Biochemist: What are we looking at, and how does the starting design sit?

Structural biologist: The target is the cell wall assembly regulator SMI1 from Bradyrhizobium, possibly just one domain of it. The binder is a nanobody. Poses and outcomes alike are computed, not measured: each effect we discuss rests on how a structure prediction model scores the interface. Numbers simply run along each chain as shown, not by an antibody scheme.

Biochemist: Then here are the two chains.

Target: MVVFERTKSPLSELDIKRVENRLGIRLPHDLREHYLRHNGGIPHPQFFPKDGDAYEVRKFLPMNIEGRIGMTFEDAYVSMVDQTPEDPEGYIPFANDPSGDMFLYSVRPESFGNIMFISHEDYKDPDRYIVFLAPTLEQFINSLTELPEGL

Starting binder: QVQLVESGGGLAKPGGSLRLSCVATGTLNRILAMGWYRQAPGKDRELVAEIYGGGGITYADSVKGRFTISRDDAKNAVYLQMSDLKSEDTAVYYCNILETVSPRRLAKFPDYWGQGTRVTVSS

The two are predicted to dock like this:
Amino acid sequence: MVVFERTKSPLSELDIKRVENRLGIRLPHDLREHYLRHNGGIPHPQFFPKDGDAYEVRKFLPMNIEGRIGMTFEDAYVSMVDQTPEDPEGYIPFANDPSGDMFLYSVRPESFGNIMFISHEDYKDPDRYIVFLAPTLEQFINSLTELPEGL
Amino acid sequence: QVQLVESGGGLAKPGGSLRLSCVATGTLNRILAMGWYRQAPGKDRELVAEIYGGGGITYADSVKGRFTISRDDAKNAVYLQMSDLKSEDTAVYYCNILETVSPRRLAKFPDYWGQGTRVTVSS
């Protein structure tokens, strides 16, 4: 079971609607339900194992924070859109790793609901550099483990 | 106009089975997700199962292992096979389809709902 620590102020339906309106997007149902339960936070356990590697989740990106205490969901979305010249609204960042690279929720029709990973340096062509991690947000979270031995 | 036609509801005994069907008619762009929600009297509507364009599937904990969602893209249809039915499964079941309207910078995801099909599980 994954627990989230150091979550930020709880979000109401209205809070999420305001974020959606500001960004010009609609959150998919599962991502929205996640944020209604956990505004940001650090998952424990925090490693997603894949292909002999482990992707560390530093934190889920919080929304609607007063006084800014690091990268927010809103900042990450705007940054990715600003740095993606072609079809910039295909992915929604929702978590980062210790290097500032991003876990993404795909809203492209062919991969809708899939969880991906990308280096923040590759935003110019995300479709070329995305790494598939999990078919749903639930499976991504439920697959988090402690750091595997030998890594 | 997009219309969702639901069928397959009815009366079942505990331990029984039903299969719900939902077919979308009209002009659709690209379907992003298809799913089933339910609402029991006096309760809020809740997700039962959802199947995503990327192939992922999510189930409510209360139905895992008993219900199976599937889709037929050629027919724009989504199905819910319900097995091992329990009295707490009694509800009106609603089909939901999420489509893309504009994948450009102001993308929105309108959803469409059926009128509902009633499932009653009683001894």
């Amino acid at each position: 079971m994954v627990v989230f620590e150091r979550t930020k102020s709880p979000l109401s339906e209205l809070d999420i609607k305001r974020v959606e309106n500001r960004l010009g997007i609609r959150l998919p149902h599962d991502l929205r339900e996640h944020y209604l339960r956990h505004n940001g936070g650090i998952p424990h356990p925090q490693f997603f194992p894949k292909d002999g590697d482990a992707y560390e989740v530093r934190k889920f990106l919080p929304m609607n924070i007063e006084g800014r205490i690091g990268m927010t969901f809103e900042d990450a979305y705007v940054s990715m859109v600003d740095q993606t010249p072609e079809d910039p609204e295909g992915y929604i960042p929702f978590a980062n790793d210790p290097s500032g690279d991003m876990f993404l929720y795909s809203v492209r029709p062919e991969s809708f609901g899939n969880i991906m990973f990308i280096s923040h340096e590759d935003y110019k062509d995300p479709d070329r550099y995305i790494v598939f991690l999990a078919p749903t947000l639930e499976q991504f979270i439920n697959s988090l483990t402690e750091l595997p031995e030998g890594l | 106009q997009v219309q969702l036609v639901e069928s397959g509801g009815g009366l079942a005994k505990p331990g029984g089975s039903l299969r719900l069907s939902c077919v979308a008619t009209g002009t659709l762009n690209r379907i992003l997700a298809m799913g089933w929600y339910r609402q029991a009297p006096g309760k809020d509507r809740e997700l039962v199962a959802e199947i995503y364009g990327g192939g992922g599937i999510t189930y409510a904990d209360s139905v895992k292992g008993r219900f199976t969602i599937s889709r037929d893209d050629a027919k724009n249809a989504v199905y819910l096979q319900m097995s091992d039915l329990k009295s707490e499964d009694t509800a009106v079941y609603y089909c939901n389809i999420l489509e893309t309207v504009s994948p450009r910078r102001l993308a929105k995801f309108p959803d469409y709902w059926g009128q509902g099909t009633r499932v009653t599980v009683s001894s």

Structural biologist: In the starting pose, the binder's CDR1 residues R30 and L32 lie against the target's P109, and R30 also forms a salt bridge with the target's E110. Binder residues L32, A33, Y52 and L98 surround the target's F112, while G54 in CDR2 pairs with F112 backbone to backbone. In CDR3, F109 and D111 meet the target's R26. From the framework, K64 forms a salt bridge with the target's E138, though D61 places a like charge close by.

Biochemist: Take a mutant with R30G, L98T and L106F. R30 has the contacts you just gave, L98 in CDR3 packs on F112, and L106, also in CDR3, only grazes E89. Do these edits reduce binding to the target?

Structural biologist: Yes, they are predicted to reduce it, so the template stays as it is. G30 has no steady contact and T98 only brushes H29. F106 gains a broad patch from D87 to P109, and D111 gains an H-bond to H29. Perhaps that doesn't repay the lost charge and greasy contact, but the three edits can't be separated.

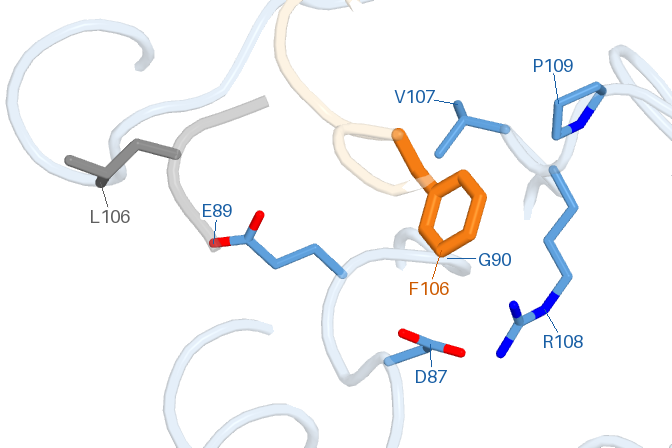
L106F, with the old side chain gray, the new one orange and target residues D87, E89, G90, V107, R108 and P109 blue, the old binder laid onto the new pose. Only one of the repeated predictions is pictured each time, with dashes for its possible hydrogen bonds; the discussion ignores those that don't recur across predictions.

Biochemist: Now R30S alone. It replaces the arginine that packs on P109 and pairs with E110. Could you give me your verdict: a help, a hindrance, or neither for binding the target?

Structural biologist: Neither, really, by the prediction, and the template is kept. S30 still packs on P109 but has no salt bridge to E110. The likely inference is that this charge pair, at the edge of CDR1, adds little.

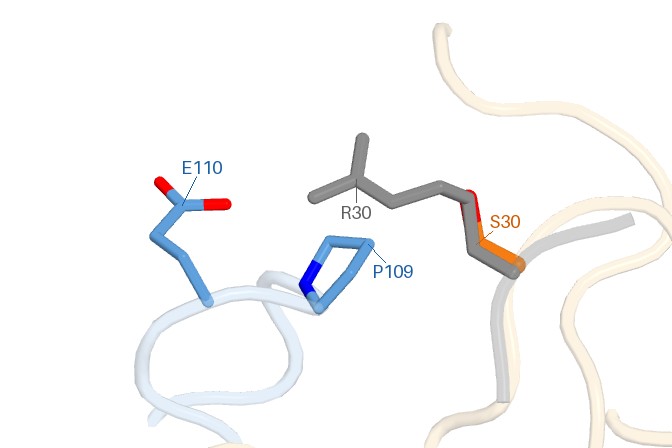
R30S beside target residues P109 and E110.

Biochemist: Next, L32F, also in CDR1. L32 packs on both P109 and F112. Does the edit strengthen the binding of the binder to the target?

Structural biologist: No, predicted binding gets much weaker, and the template stands. The model finds no pose it trusts, so there are no new contacts to read. Phenylalanine is greasy too, so its larger, rigid ring may simply not fit where leucine does.

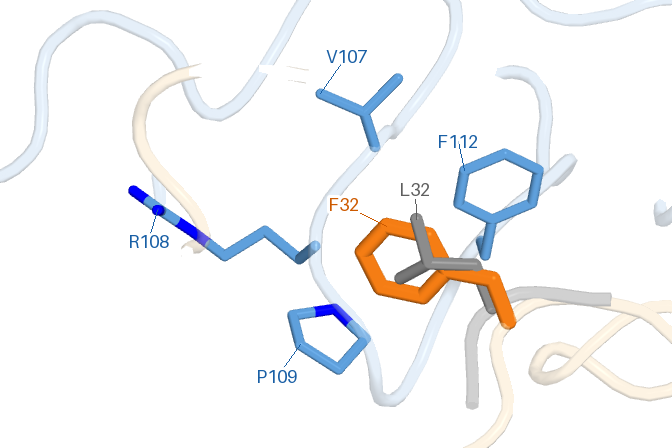
L32F beside target residues V107, R108, P109 and F112.

Biochemist: On to CDR2 and G54L. G54 has no side chain; its backbone H-bonds with the backbone of F112. If leucine went into the binder, would the complex with the target be more or less stable?

Structural biologist: Far less stable, according to the model, so the template doesn't change. Again the pose can't be trusted. Leucine's bulk probably has no room where the two backbones come this close.

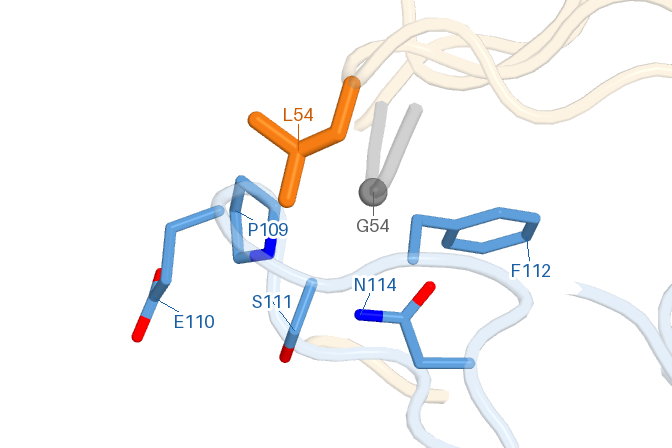
G54L beside target residues P109, E110, S111, F112 and N114.

Biochemist: The next mutant combines G54S, T58Y and A107I. G54 makes that backbone pairing, T58 in CDR2 lightly touches T136 and E138, and A107 in CDR3 lightly touches I25, R26 and E89. What do the edits do to the binder's affinity for the target?

Structural biologist: They lower it sharply, as predicted, and the template remains. No reliable pose emerges. All three side chains grow, so crowding is a fair guess, but nothing here says which edit matters most.

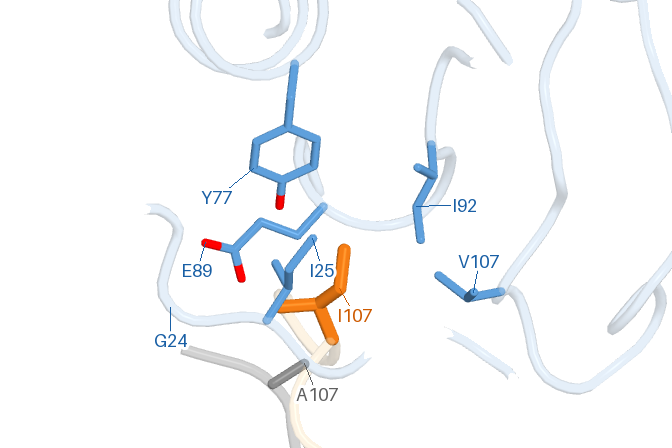
A107I beside target residues G24, I25, Y77, E89, I92 and V107.

Biochemist: Another triple: T58N, L106Y and D111E. T58 grazes T136 and E138, L106 grazes E89, and D111, late in CDR3, holds a salt bridge with R26. Is this a gain-of-affinity combination?

Structural biologist: Yes, predicted affinity improves, and this mutant becomes the template. N58 now packs on T136 and Y106 lightly touches E89 and V107. E111 has no steady contact, however, and F109 no longer packs on V107. The contacts don't explain the gain, and the credit can't be divided among the edits.

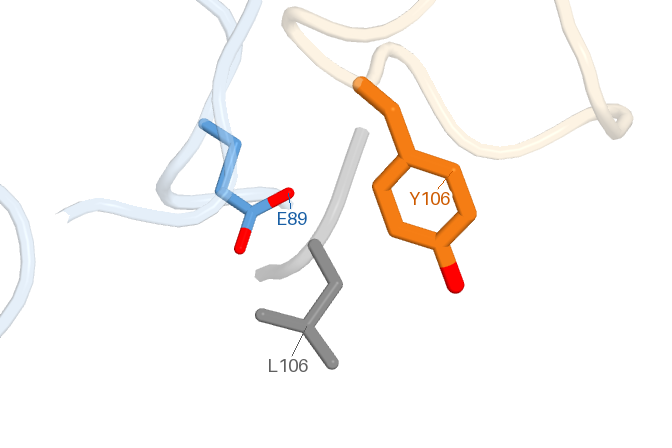
L106Y beside target residue E89, the old binder laid onto the new pose.

Biochemist: With that template, try G56D in CDR2. G56 sits lightly against N114, P135 and T136. Does G56D reduce binding to the target?

Structural biologist: Yes, the predicted loss is large, and the edit is dropped. The model gives no dependable pose. A plausible reason is that a bulkier, charged side chain suits this close, largely uncharged spot poorly.

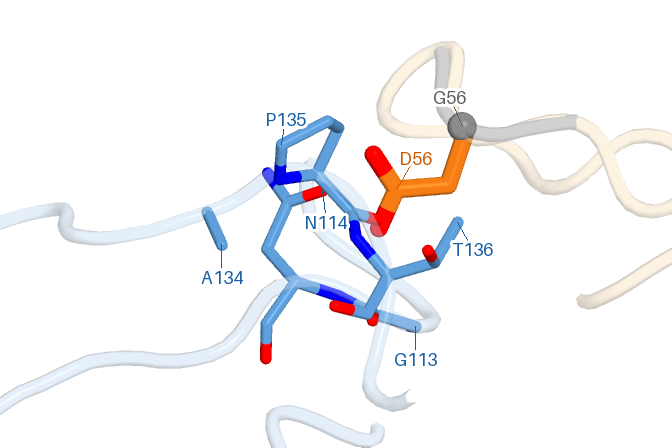
G56D beside target residues G113, N114, A134, P135 and T136, the mutant laid onto the earlier design's pose.

Biochemist: T100L is in CDR3, where T100 has no steady contact with the target. Your verdict: a help, a hindrance, or neither for binding?

Structural biologist: A serious hindrance, the model predicts, so the template holds. L100 does gain packing on P109. Meanwhile A107 loses its packing on I25 and its backbone pairing with R26, and K108 leaves G24. The larger, greasy side chain may shift the loop, costing more than it gains.

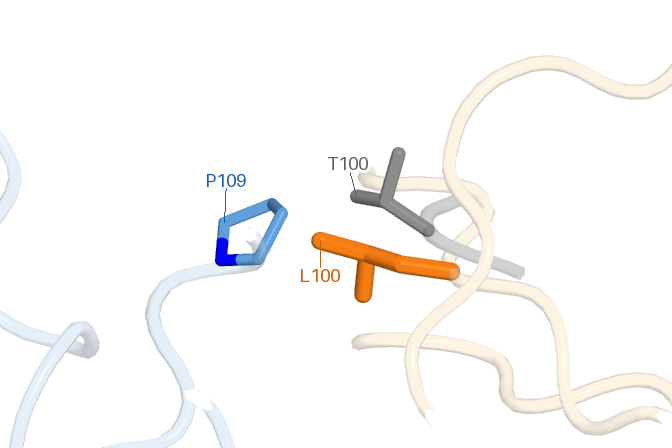
T100L beside target residue P109.

Biochemist: Back to CDR1 with R30Y. In this template R30 packs on P109, with no salt bridge to E110. Does the edit strengthen the binding of the binder to the target?

Structural biologist: No, predicted binding stays about the same, and the template is retained. Y30 also packs on P109. Elsewhere, Y52 loses T136, K108 loses G24 and F109 loses P28. An aromatic ring seems as acceptable against this proline as arginine's long chain.

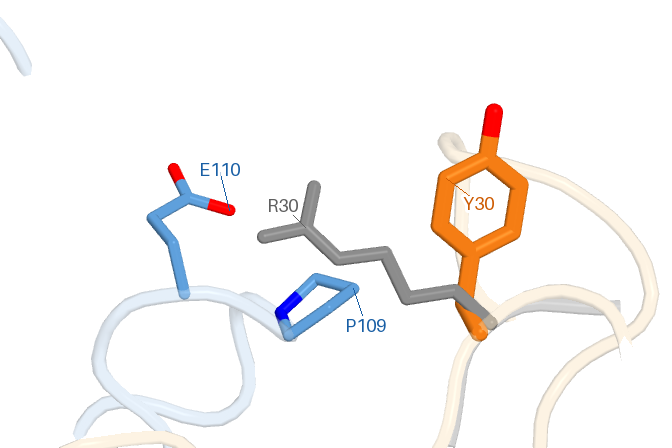
R30Y beside target residues P109 and E110.

Biochemist: Now G54L, Y106L and F109M together. G54 pairs with the backbone of F112, Y106 lightly touches E89 and V107, and the binder's F109 packs on the target's R26, P28 and F112. Would the complex with the target be more or less stable?

Structural biologist: Much less stable, by prediction, and the template is unchanged. There is no pose worth interpreting. G54L was just as damaging by itself in the starting design, so it may account for much of this. The other two edits can't be judged here.

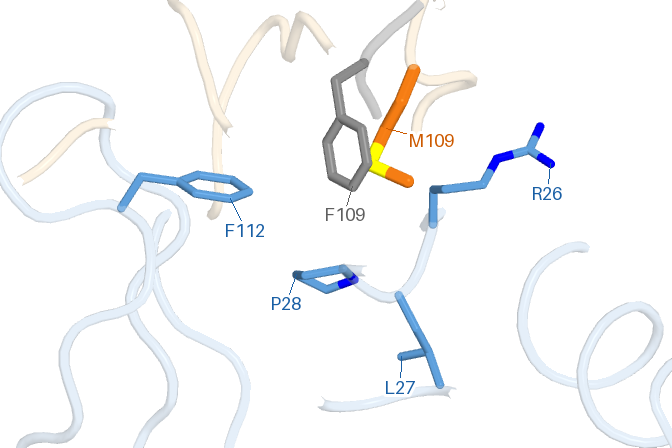
F109M beside target residues R26, L27, P28 and F112, the mutant laid onto the earlier design's pose.

Biochemist: A33V is a small change in CDR1, where A33 packs on F112. What does it do to the binder's affinity for the target?

Structural biologist: It lowers it a great deal in the prediction, so alanine stays in the template. V33 still packs on F112, and the only listed loss is K108 against G24. Those contacts hardly explain so large a drop; valine's extra bulk in a tight place is a possibility.

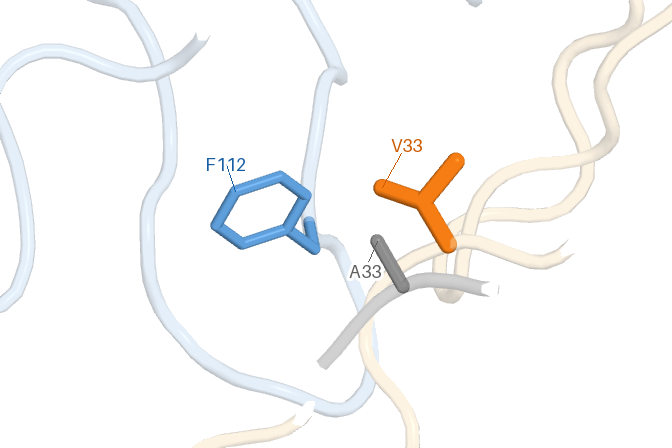
A33V beside target residue F112.

Biochemist: Y52M is in CDR2. Y52 packs on D30, F112, G113 and T136. Is this a gain-of-affinity substitution?

Structural biologist: Yes, affinity is predicted to improve, and M52 enters the template. It keeps F112, G113 and T136 but gives up D30. R104 gains a salt bridge with D87, while E50 now sits near D30 with the same charge. A flexible, greasy side chain probably suits F112 well.

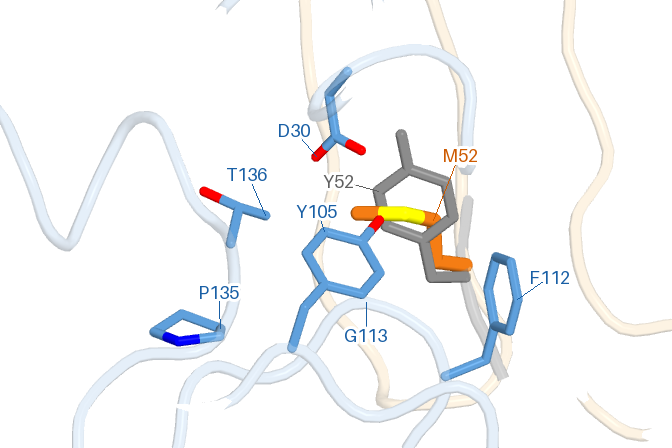
Y52M beside target residues D30, Y105, F112, G113, P135 and T136.

Biochemist: At the same position, M52L replaces the methionine that packs on F112, G113 and T136. Does it reduce binding to the target?

Structural biologist: No, the model predicts an increase, and L52 joins the template. L52 packs on F112 and G113 but not T136. In CDR3, R105 and Y106 gain backbone H-bonds to E89, and F109 packs on V107, though Y106 loses V107. Leucine's compact, greasy shape appears to be enough here.

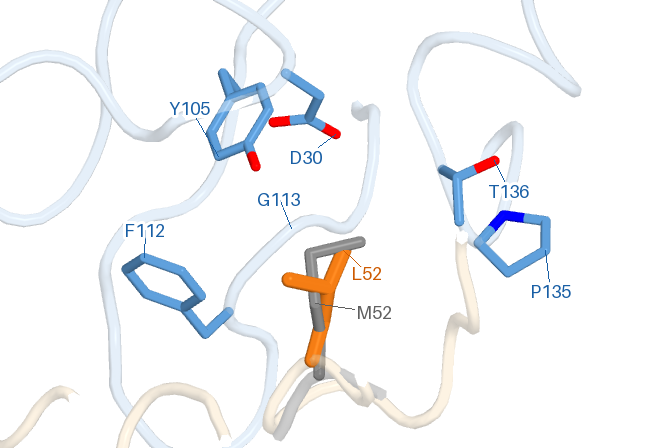
M52L beside target residues D30, Y105, F112, G113, P135 and T136.

Biochemist: A107G trims a CDR3 side chain that lightly touches G24, I25, R26 and E89. A help, a hindrance, or neither for binding the target?

Structural biologist: A hindrance, as predicted, so A107 stays in the template. G107 has a backbone pairing with R26, but Y106 loses its backbone H-bond to E89. Glycine is more flexible, which may leave this part of the loop less settled.

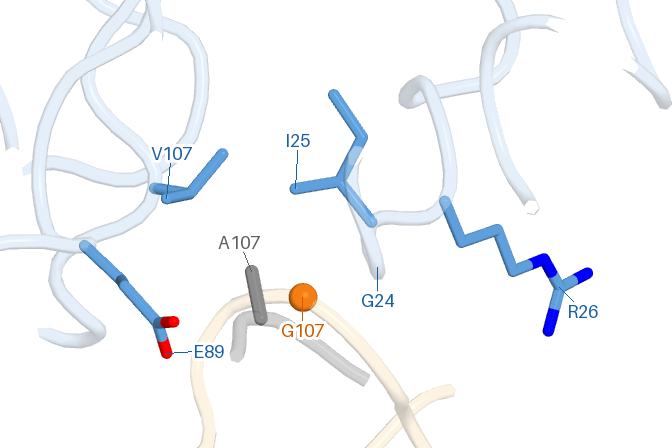
A107G beside target residues G24, I25, R26, E89 and V107.

Biochemist: G53L sits next to G54 in CDR2. G53 makes light contact with P109, E110 and F112. Does the edit strengthen the binding of the binder to the target?

Structural biologist: No, predicted binding gets far weaker, and the template keeps its glycine. L53 packs on P109, and Y37, N96 and E111 gain contacts with H29 or R26. But L47 leaves H29, and R105 and Y106 both lose their backbone H-bonds to E89. The added bulk likely disturbs how the binder sits.

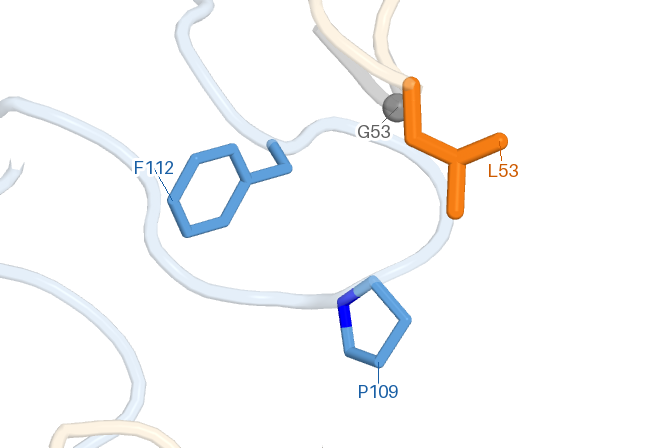
G53L beside target residues P109 and F112.

Biochemist: R30S comes up again, this time in the present template, where R30 packs on P109. Would the complex with the target be more or less stable?

Structural biologist: About equally stable, the prediction says, so the template is left alone. S30 packs on P109 as well. It seems that even a small polar side chain is enough at this spot.

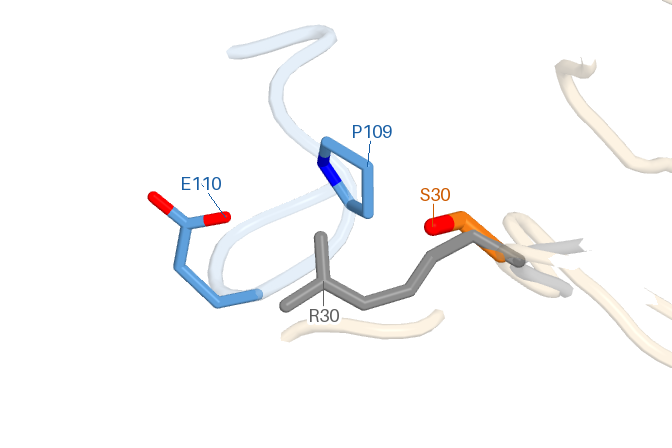
R30S, in the later template, beside target residues P109 and E110.

Biochemist: Consider L52V, G54L and K108R together. L52 packs on F112 and G113, G54 pairs with the backbone of F112, and K108 in CDR3 has no steady contact. What do they do to the binder's affinity for the target?

Structural biologist: They lower it severely in the prediction, and the template stays put. No credible pose comes back. The bulk of L54 is again a likely contributor, since that edit is harmful alone, but L52V and K108R remain unresolved.

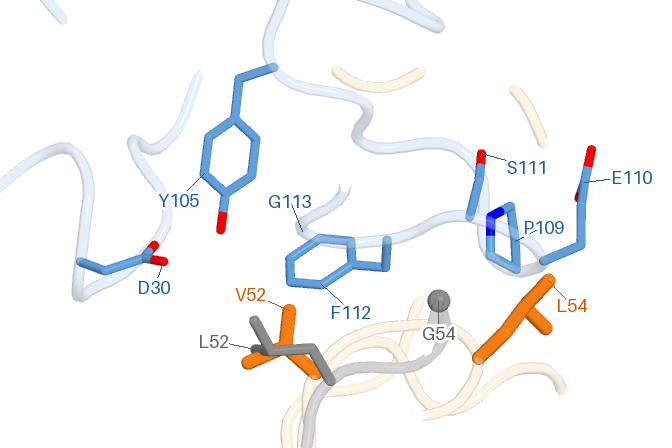
G54L and L52V beside target residues D30, Y105, P109, E110, S111, F112 and G113, the mutant laid onto the earlier design's pose.

Biochemist: And E50W, Y106Q and F109Y? E50 in CDR2 sits near D30, like charge to like. Y106 packs on G24 and E89 and makes a backbone H-bond to E89. The binder's F109 packs on the target's R26, V107 and F112. Is this a gain-of-affinity combination?

Structural biologist: No, it is predicted to reduce affinity heavily, and the template is not replaced. The model can't place this mutant with confidence. Y109 adds a polar group where F109 has greasy neighbours, which may hurt, but the edits aren't separated.

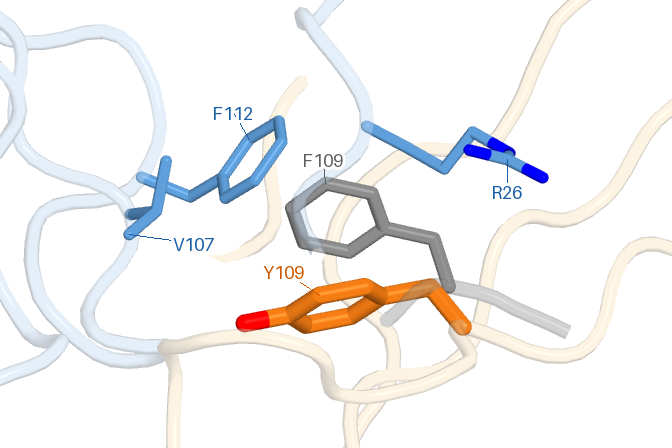
F109Y beside target residues R26, V107 and F112, the mutant laid onto the earlier design's pose.

Biochemist: So which design ends up best?

Structural biologist: The one carrying Y52L, T58N, L106Y and D111E relative to the start. It is predicted to be far better than the starting design, with moderate confidence in its interface. Whether it really binds is unknown.

Best design: QVQLVESGGGLAKPGGSLRLSCVATGTLNRILAMGWYRQAPGKDRELVAEILGGGGINYADSVKGRFTISRDDAKNAVYLQMSDLKSEDTAVYYCNILETVSPRRYAKFPEYWGQGTRVTVSS

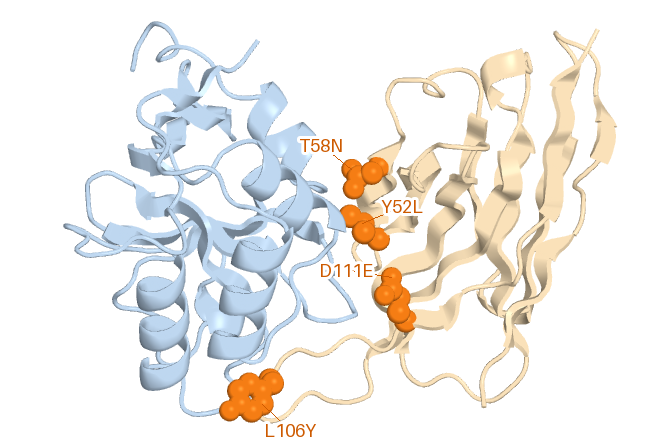
The whole final complex, with the target pale blue, the binder pale orange and the side chains that differ from the start as orange spheres.

Biochemist: What, then, does this target want from a binder?

Structural biologist: The predictions favor a compact, greasy surface around the target's P109 and F112. Keep leucine at 32 and alanine at 33, since larger replacements do badly. At 52, leucine is favored over methionine, and methionine over tyrosine; valine is tested only alongside other edits.

Keep glycine at 53, 54 and 56. Leucine at 53 or 54, or aspartate at 56, is predicted to be very costly, and G54 also supplies the backbone pairing with F112.

In CDR3, keep T100 and A107: leucine at 100 and glycine at 107 both hurt. The binder's F109 covers the target's R26, V107 and F112, so an aromatic, greasy side chain looks sensible there, though its replacements are never tested alone. Y106 and R105 reach E89 through their backbones, so the loop's shape may matter as much as its side chains.

Position 30 is tolerant: arginine, serine and tyrosine perform about equally. N58, Y106 and E111 arrive together, so their separate worth is open, although N58 does H-bond to D30 in the final pose. K64's salt bridge with E138 is worth keeping on charge grounds, but it is untested. Above all, avoid adding bulk where the binder's backbone runs close to the target, even when the new side chain finds a contact of its own.